The patch of HapK covered here combines a helical stretch, the loop that follows it and an adjoining strand, mixing hydrophobic side chains with charged ones. HapK is a bacterial REDY-like protein, and the binder is a nanobody, numbered sequentially along its chain rather than by an antibody scheme. Every structure and change in binding below is predicted, not measured.

The target sequence: MPKEIILYNLKDAVTDEEYQRYCADKKGPLIKSLPSCNDFTLVRITGSQKGEIPYAYVGIVDVTSIEDWKRDASSEPFQGFLKEWIPMVKDFHILMGSEVYGR

The starting nanobody, our first working design: QVQLQESGGGLVQAGGSLRLSCAASGSTSNAWLLGWYRQAPGKQRELVAAILDNGYTLYANSVKGRFTISRDNAANTVYLQMNSLKPEDTAVYYCNVETSDSRGREINYWGQGTQVTVSS

A model of the two together, with the target as the first chain:
Amino acid sequence: MPKEIILYNLKDAVTDEEYQRYCADKKGPLIKSLPSCNDFTLVRITGSQKGEIPYAYVGIVDVTSIEDWKRDASSEPFQGFLKEWIPMVKDFHILMGSEVYGR
Amino acid sequence: QVQLQESGGGLVQAGGSLRLSCAASGSTSNAWLLGWYRQAPGKQRELVAAILDNGYTLYANSVKGRFTISRDNAANTVYLQMNSLKPEDTAVYYCNVETSDSRGREINYWGQGTQVTVSS
């Protein structure tokens, strides 16, 4: 089961409260509406044993296939989402993975 | 350090095509966004197209379907293919790289810009 995983931080001017409201109102519903999205989980990382948190946010999209997801990621709704999201975030890595253990 | 060099601008008639290139010197392996912006006289700089670290592309509505962004990782170069050019596309086009320094601070690198002029 392929997954898209996004690690990132917020730009300095963006607060967690502001971003999380945007996620609840816009990002979450947009991503969940995509045909290739089986599930979407967004995590704010709150602790590290080393003290430093290298990425504040992890997004995990469970996708039907890489091909289906690429098509949805090129869609106008996703393009609109990206135009809003890119100015709020930094340090992002967009990764594709396969589930090796789960339900 | 990253230095950006744009090329490929010039004068072209409406309906014509141009291909802009942005050659990067220095590593862009940590960059999360490479993009093209443009600025017409008296206007604010606006995003034209961007390509993300995973290859996602993004376009301004005014250029979608006419412009294509691409990258050649081996050549460390980003391209903007501009087709069906209109007088409204007349601007200075800038290459941009968003990345971080070794301390995790955001850095934006910009090229010097290349003029594109579309005659009616």
């Amino acid at each position: 089961m392929p997954k898209e995983i996004i690690l990132y931080n917020l730009k300095d001017a963006v607060t967690d409260e502001e971003y999380q409201r945007y996620c609840a109102d816009k990002k979450g519903p947009l991503i969940k509406s995509l045909p290739s999205c089986n599930d979407f989980t967004l995590v704010r990382i709150t602790g590290s044993q080393k003290g430093e948190i290298p990425y504040a946010y992890v997004g995990i999209v469970d996708v039907t296939s890489i091909e289906d997801w690429k098509r949805d990621a090129s869609s106008e709704p996703f393009q609109g989402f990206l135009k809003e999201w890119i100015p709020m975030v930094k340090d992002f890595h967009i990764l594709m993975g396969s589930e090796v253990y789960g339900r | 350090q990253v230095q950006l060099q744009e090329s490929g601008g010039g004068l072209v008639q409406a309906g014509g095509s141009l291909r802009l290139s942005c050659a990067a010197s220095g590593s862009t392996s940590n960059a999360w966004l490479l993009g093209w912006y443009r600025q017409a006289p008296g206007k604010q700089r606006e995003l034209v197209a961007a390509i993300l670290d995973n290859g996602y592309t993004l376009y301004a509505n005014s250029v979608k379907g006419r412009f294509t962004i691409s990258r050649d990782n081996a050549a460390n170069t980003v391209y903007l293919q501009m087709n069906s050019l209109k007088p409204e596309d007349t601007a200075v086009y800038y290459c941009n790289v968003e990345t971080s320094d070794s301390r995790g601070r955001e850095i934006n690198y910009w090229g010097q810009g290349t003029q594109v002029t579309v005659s009616s």

Mutations are always in the nanobody, and each step is compared with the working design, the best one so far.

Step 1. In CDR1, W32 lies against the target's K90, D91 and F92. Is W32→H beneficial, detrimental or neutral?

Result: Strongly detrimental, by prediction. The nanobody no longer settles into a reliable pose, perhaps because histidine covers less of this loop than tryptophan does.

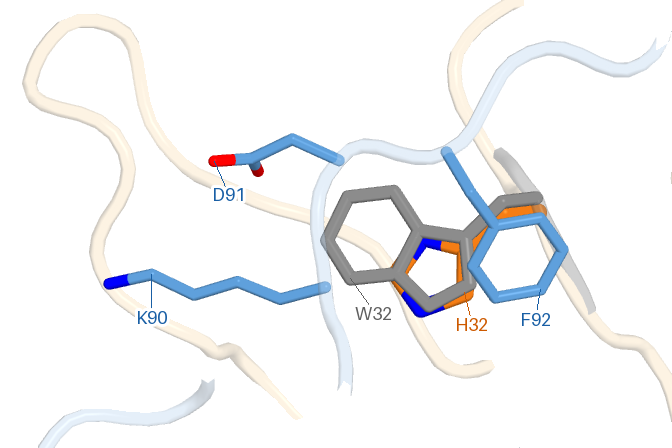
W32→H beside the target's K90, D91 and F92, with the old side chain gray, the new one orange and target residues blue. In every panel, a dashed line is a polar contact in that particular model; a bond that most other predictions lack is treated as absent in the text.

Step 2. N54, in CDR2, rests on the target's I94. Does N54→G tend to improve binding or spoil it?

Result: It seems to do neither in the model, so N54 stays. Glycine only grazes I94, while the nanobody's L52 and L58 reach the target's L82. The asparagine apparently contributes little.

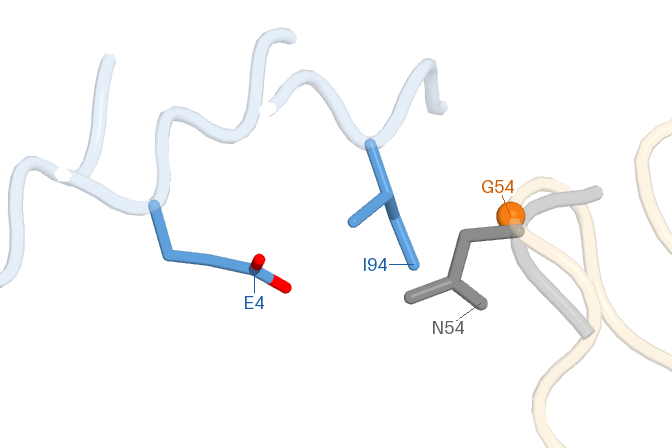
N54→G with the target's E4 and I94.

Step 3. W32 covers the target's K90 loop, and D53 touches its H93 and hydrogen-bonds to its I94 backbone. Y56 hydrogen-bonds to HapK's E4 and W69 and contacts A73, F78 and I94. Does binding get better or worse with W32→L, D53→F and Y56→P?

Result: Much worse, the prediction says, with no dependable pose. All three side chains lose their hydrogen-bonding groups, but the blame cannot be divided.

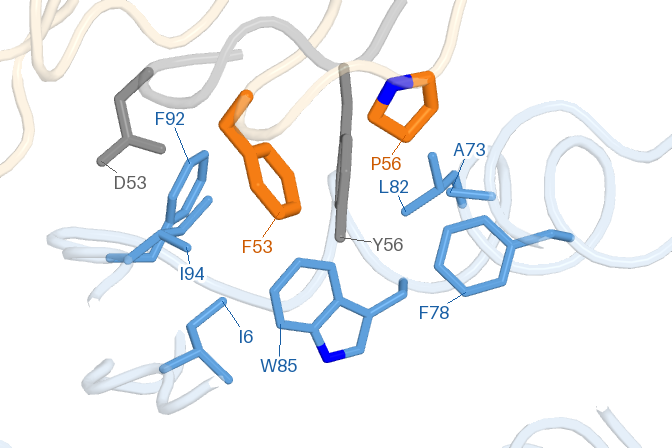
Y56→P and D53→F amid target residues including F78, F92 and I94.

Step 4. S29, in CDR1, has no lasting contact with HapK. Would S29→A improve on the working design?

Result: No, it is a predicted lateral change and is not kept. Alanine makes no lasting contact either, which probably explains the indifference.

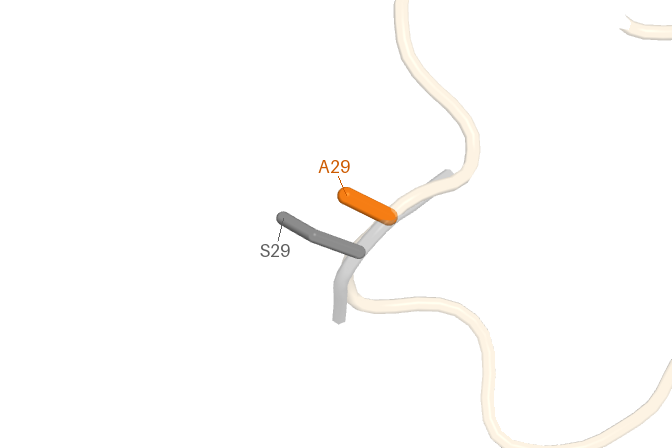
S29→A, with no target residue close enough to draw.

Step 5. Back to W32, on the target's K90, D91 and F92. Which label fits W32→M: beneficial, detrimental or neutral?

Result: Highly detrimental in the model, which finds no convincing pose. Methionine is hydrophobic but flexible, so greasiness alone seems unable to replace the broad, rigid ring.

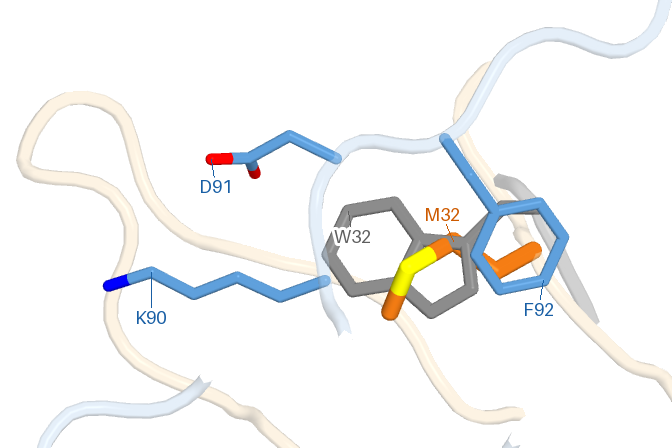
W32→M next to the target's K90, D91 and F92.

Step 6. L58, in CDR2, leans on Q79 and K83 in a target helix. Does L58→G help or spoil binding?

Result: It is predicted to spoil it badly, leaving the pose uncertain. Glycine removes the side chain facing the helix and may also loosen the nanobody's backbone.

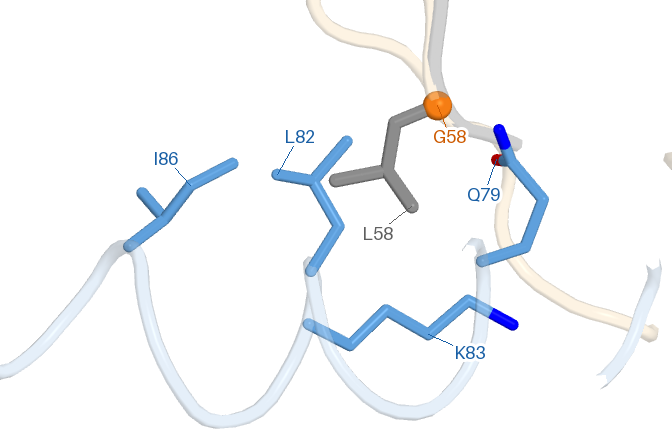
L58→G opposite the target's Q79, L82, K83 and I86.

Step 7. D53 touches the target's H93 and hydrogen-bonds to its I94 backbone. Is binding better or worse with D53→I?

Result: Worse, most likely, going by the model. Isoleucine only brushes the target's F92 and cannot supply the hydrogen bond, a plausible part of the cost. Elsewhere, the nanobody's E106 ends up near the target's like-charged D12.

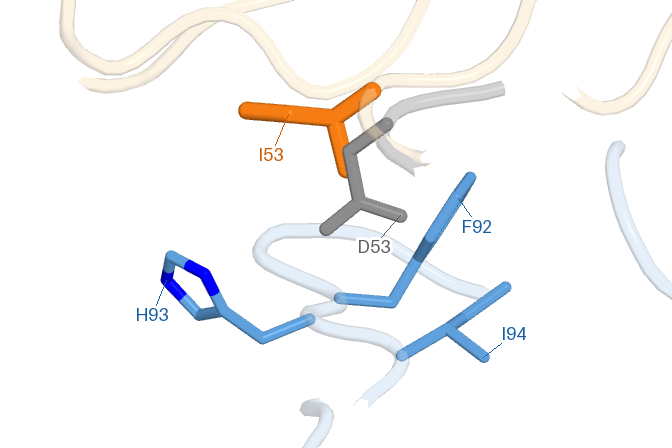
D53→I alongside the target's F92, H93 and I94.

Step 8. L58 contacts the target's Q79 and K83. In CDR3, G104 skims HapK's K90 and D91, and E106 forms a salt bridge with its K11. Would L58→Y, G104→K and E106→Y together be an upgrade?

Result: Yes, a predicted improvement, and all three enter the working design. Y58 extends to the target's L82 and I86, Y106 lies against its K11 and K90, and K104 makes no stable contact. Wider packing may outweigh the lost salt bridge and two lost hydrogen bonds to HapK's K83, though no single mutation can claim the credit.

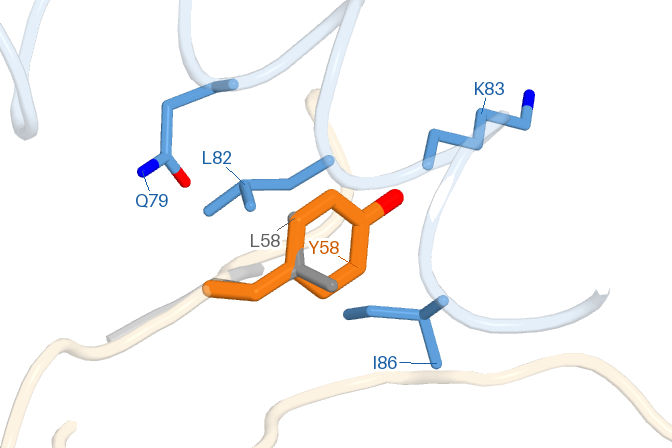
L58→Y facing the target's Q79, L82, K83 and I86.

Step 9. W32 sits on the target's K90 loop, N54 on its I94, and Y58 along its helix from Q79 to I86. Are W32→Y, N54→E and Y58→L jointly beneficial, detrimental or neutral?

Result: Detrimental, as computed. Y32 keeps tryptophan's partners, but E54 loses the target's I94 and L58 falls short of its I86. Thinner hydrophobic coverage could be the cause, but the effects are entangled.

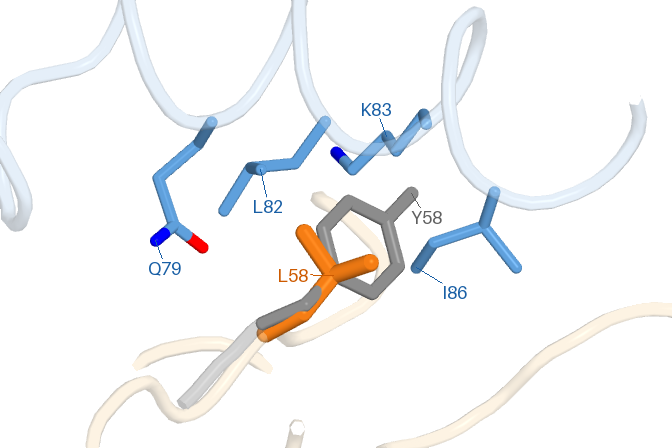
Y58→L with the target's Q79, L82, K83 and I86.

Step 10. N54 still rests on the target's I94. Does N54→L tend to improve or spoil binding?

Result: It tends to improve predicted binding, and L54 joins the working design. Leucine touches both I94 and M96 on HapK, nonpolar neighbours that likely suit it better than they suit an amide.

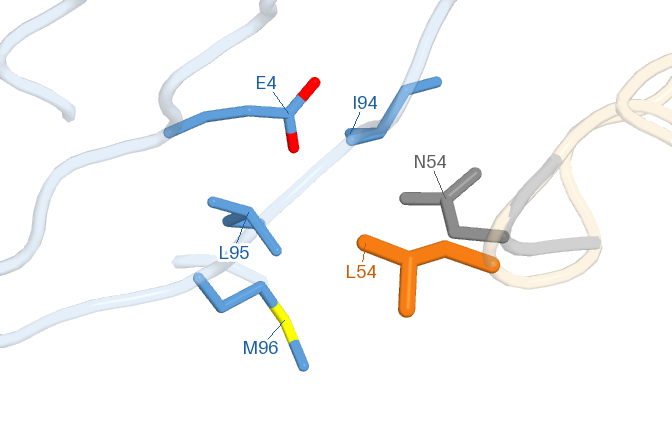
N54→L near the target's E4, I94, L95 and M96.

Step 11. D53 hydrogen-bonds to the target's I94 backbone, L54 contacts its I94 and M96, and Y106 its K11 and K90. Does binding get better or worse with D53→Y, L54→D and Y106→K?

Result: Far worse by prediction, with no trustworthy pose. Replacing the hydrogen-bonding aspartate, putting charge beside hydrophobic residues and setting a lysine among lysines could each contribute.

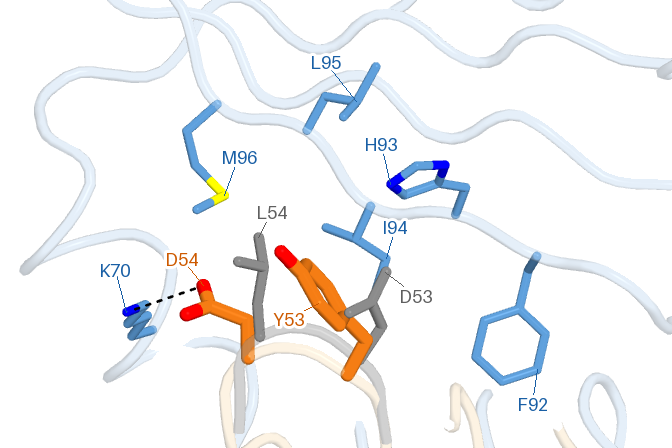
D53→Y and L54→D by target residues including F92, H93, I94 and M96.

Step 12. G55, in CDR2, makes no consistent contact with HapK. Would G55→V improve the working design?

Result: Yes, a modelled improvement, and V55 is carried forward. Valine meets the target's I94, while L54 gives up I94 and M96. D53 gains contact with HapK's F92 and H93, and Y56 regains a hydrogen bond to its W69, so the benefit may include a better-seated loop.

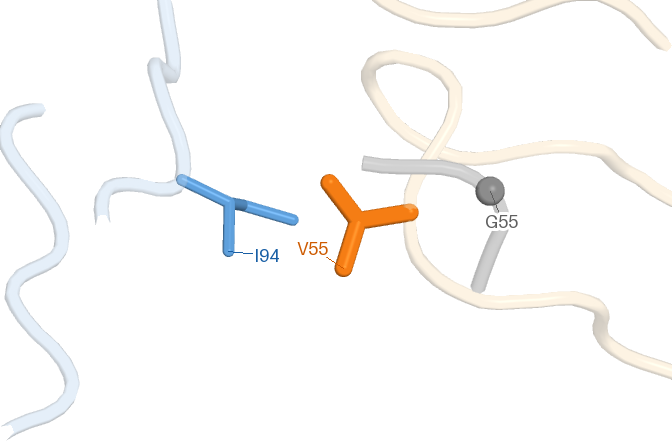
G55→V beside the target's I94.

Step 13. D53 now contacts the target's F92, H93 and I94, still bonding to the I94 backbone. Is D53→S beneficial, detrimental or neutral?

Result: Detrimental, the model indicates. Serine hydrogen-bonds to the backbone of both F92 and I94 but loses H93. Hydrogen bonding alone therefore seems insufficient, and aspartate's shape or charge may matter too.

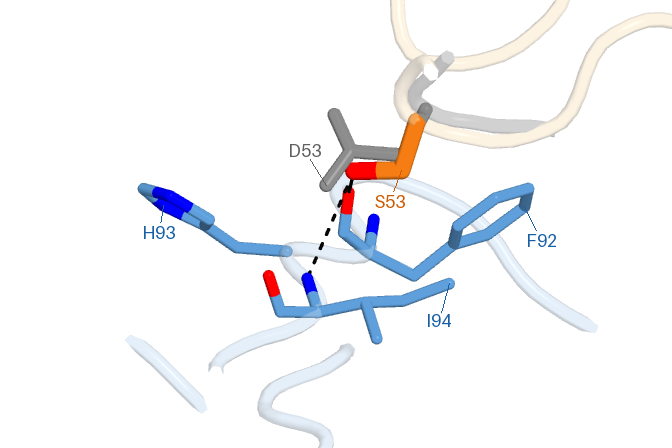
D53→S with the target's F92, H93 and I94.

Step 14. T57, in CDR2, hydrogen-bonds through its backbone to the target's Q79. Does T57→V help or spoil binding?

Result: It appears to do neither to predicted binding, so T57 remains. The bond survives, as expected for one that needs no side chain, although Y58 slips off the target's I86.

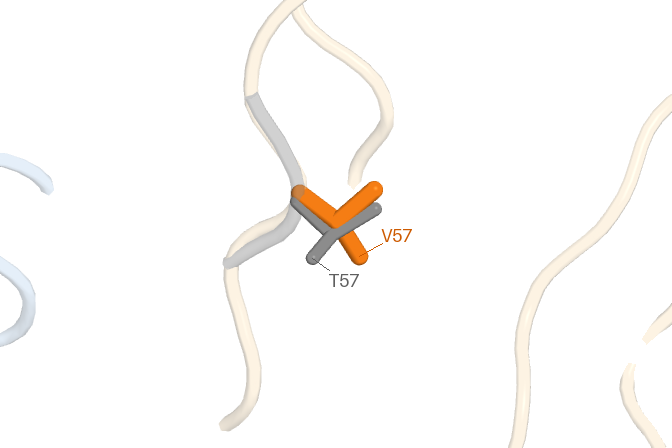
T57→V, with no target residue near enough to show.

Step 15. W32 continues to cover the target's K90, D91 and F92. Is binding better or worse with W32→D?

Result: Worse, the prediction suggests. Aspartate hydrogen-bonds to the backbone of D91 and F92, but brings its negative charge close to D91's. Repulsion and the missing ring probably outweigh those bonds. A pose survives here, unlike with histidine or methionine, possibly because the working design has since changed.

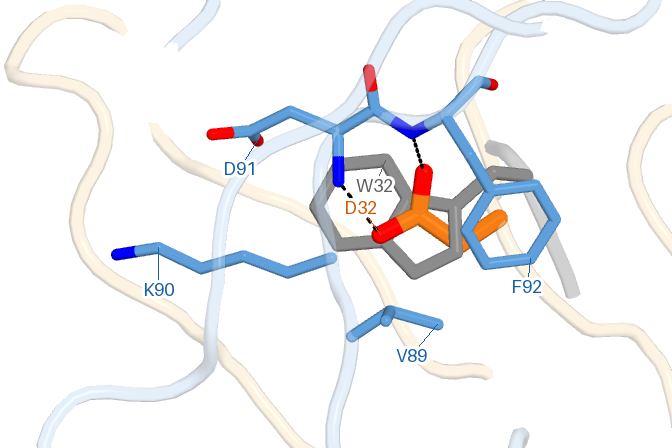
W32→D against the target's V89, K90, D91 and F92.

Step 16. Y56 hydrogen-bonds to the target's E4 and W69 and contacts its A73, F78 and I94. Y58 lines the target helix, and Y59's backbone bonds to Q79 there. Would Y56→I, Y58→H and Y59→E improve matters?

Result: No, a predicted setback. H58 stays on the helix and E59 keeps the backbone bond, but I56 retains only the target's I94. That makes position 56 the likeliest culprit, though it is not tested alone.

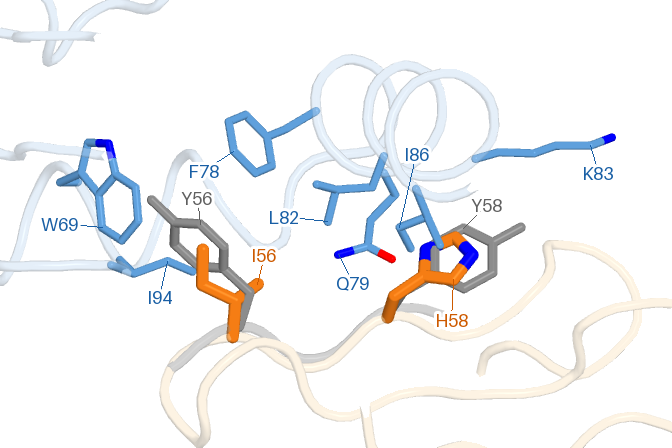
Y56→I and Y58→H among target residues including W69, F78, Q79, K83 and I94.

Step 17. Y58 spans the target's Q79, L82, K83 and I86. Is Y58→L alone beneficial, detrimental or neutral?

Result: Neutral in the model, so Y58 stays. Leucine misses I86, but the nanobody's Y59 and N61 recover hydrogen bonds to HapK's K83, perhaps compensating. This hints that step 8's gain and step 9's loss owe more to their other mutations.

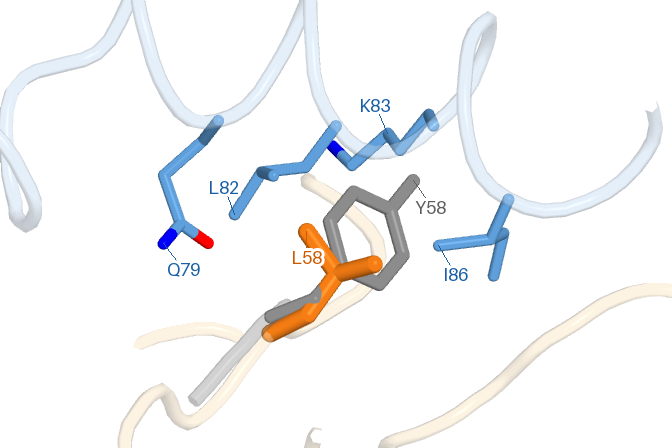
Y58→L along the target's Q79, L82, K83 and I86.

The best design carries N54→L, G55→V, L58→Y, G104→K and E106→Y. It has a confidently modelled interface and is predicted to bind far better than the start.

Its sequence: QVQLQESGGGLVQAGGSLRLSCAASGSTSNAWLLGWYRQAPGKQRELVAAILDLVYTYYANSVKGRFTISRDNAANTVYLQMNSLKPEDTAVYYCNVETSDSRKRYINYWGQGTQVTVSS

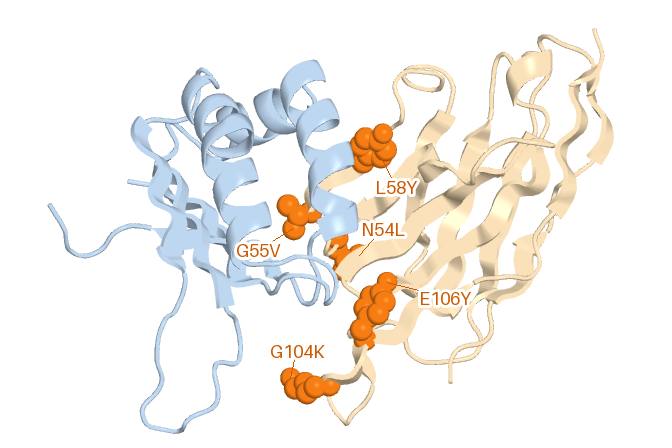
The whole final complex, with HapK pale blue, the nanobody pale orange and side chains that differ from the start as orange spheres.

So what does HapK want? The predictions favor tryptophan at nanobody position 32, covering the target's K90 to F92, and aspartate at 53, against the backbone of its strand. They favor hydrophobic residues at 54 and 55, near the target's I94, and a substantial side chain at 58, where leucine and tyrosine fare alike. Tyrosine at 56, combining packing with hydrogen bonds, and at 106, against the target's K11 and K90, also looks useful, though that evidence comes from combined mutations. Positions 29 and 57 tolerate the conservative changes tried.

The predictions argue against replacing W32 or D53, against glycine at 58 and, more tentatively, against acidic residues at 54 or giving up the ring at 56. On this surface they favor close, largely hydrophobic coverage held in place by a few well-positioned polar groups.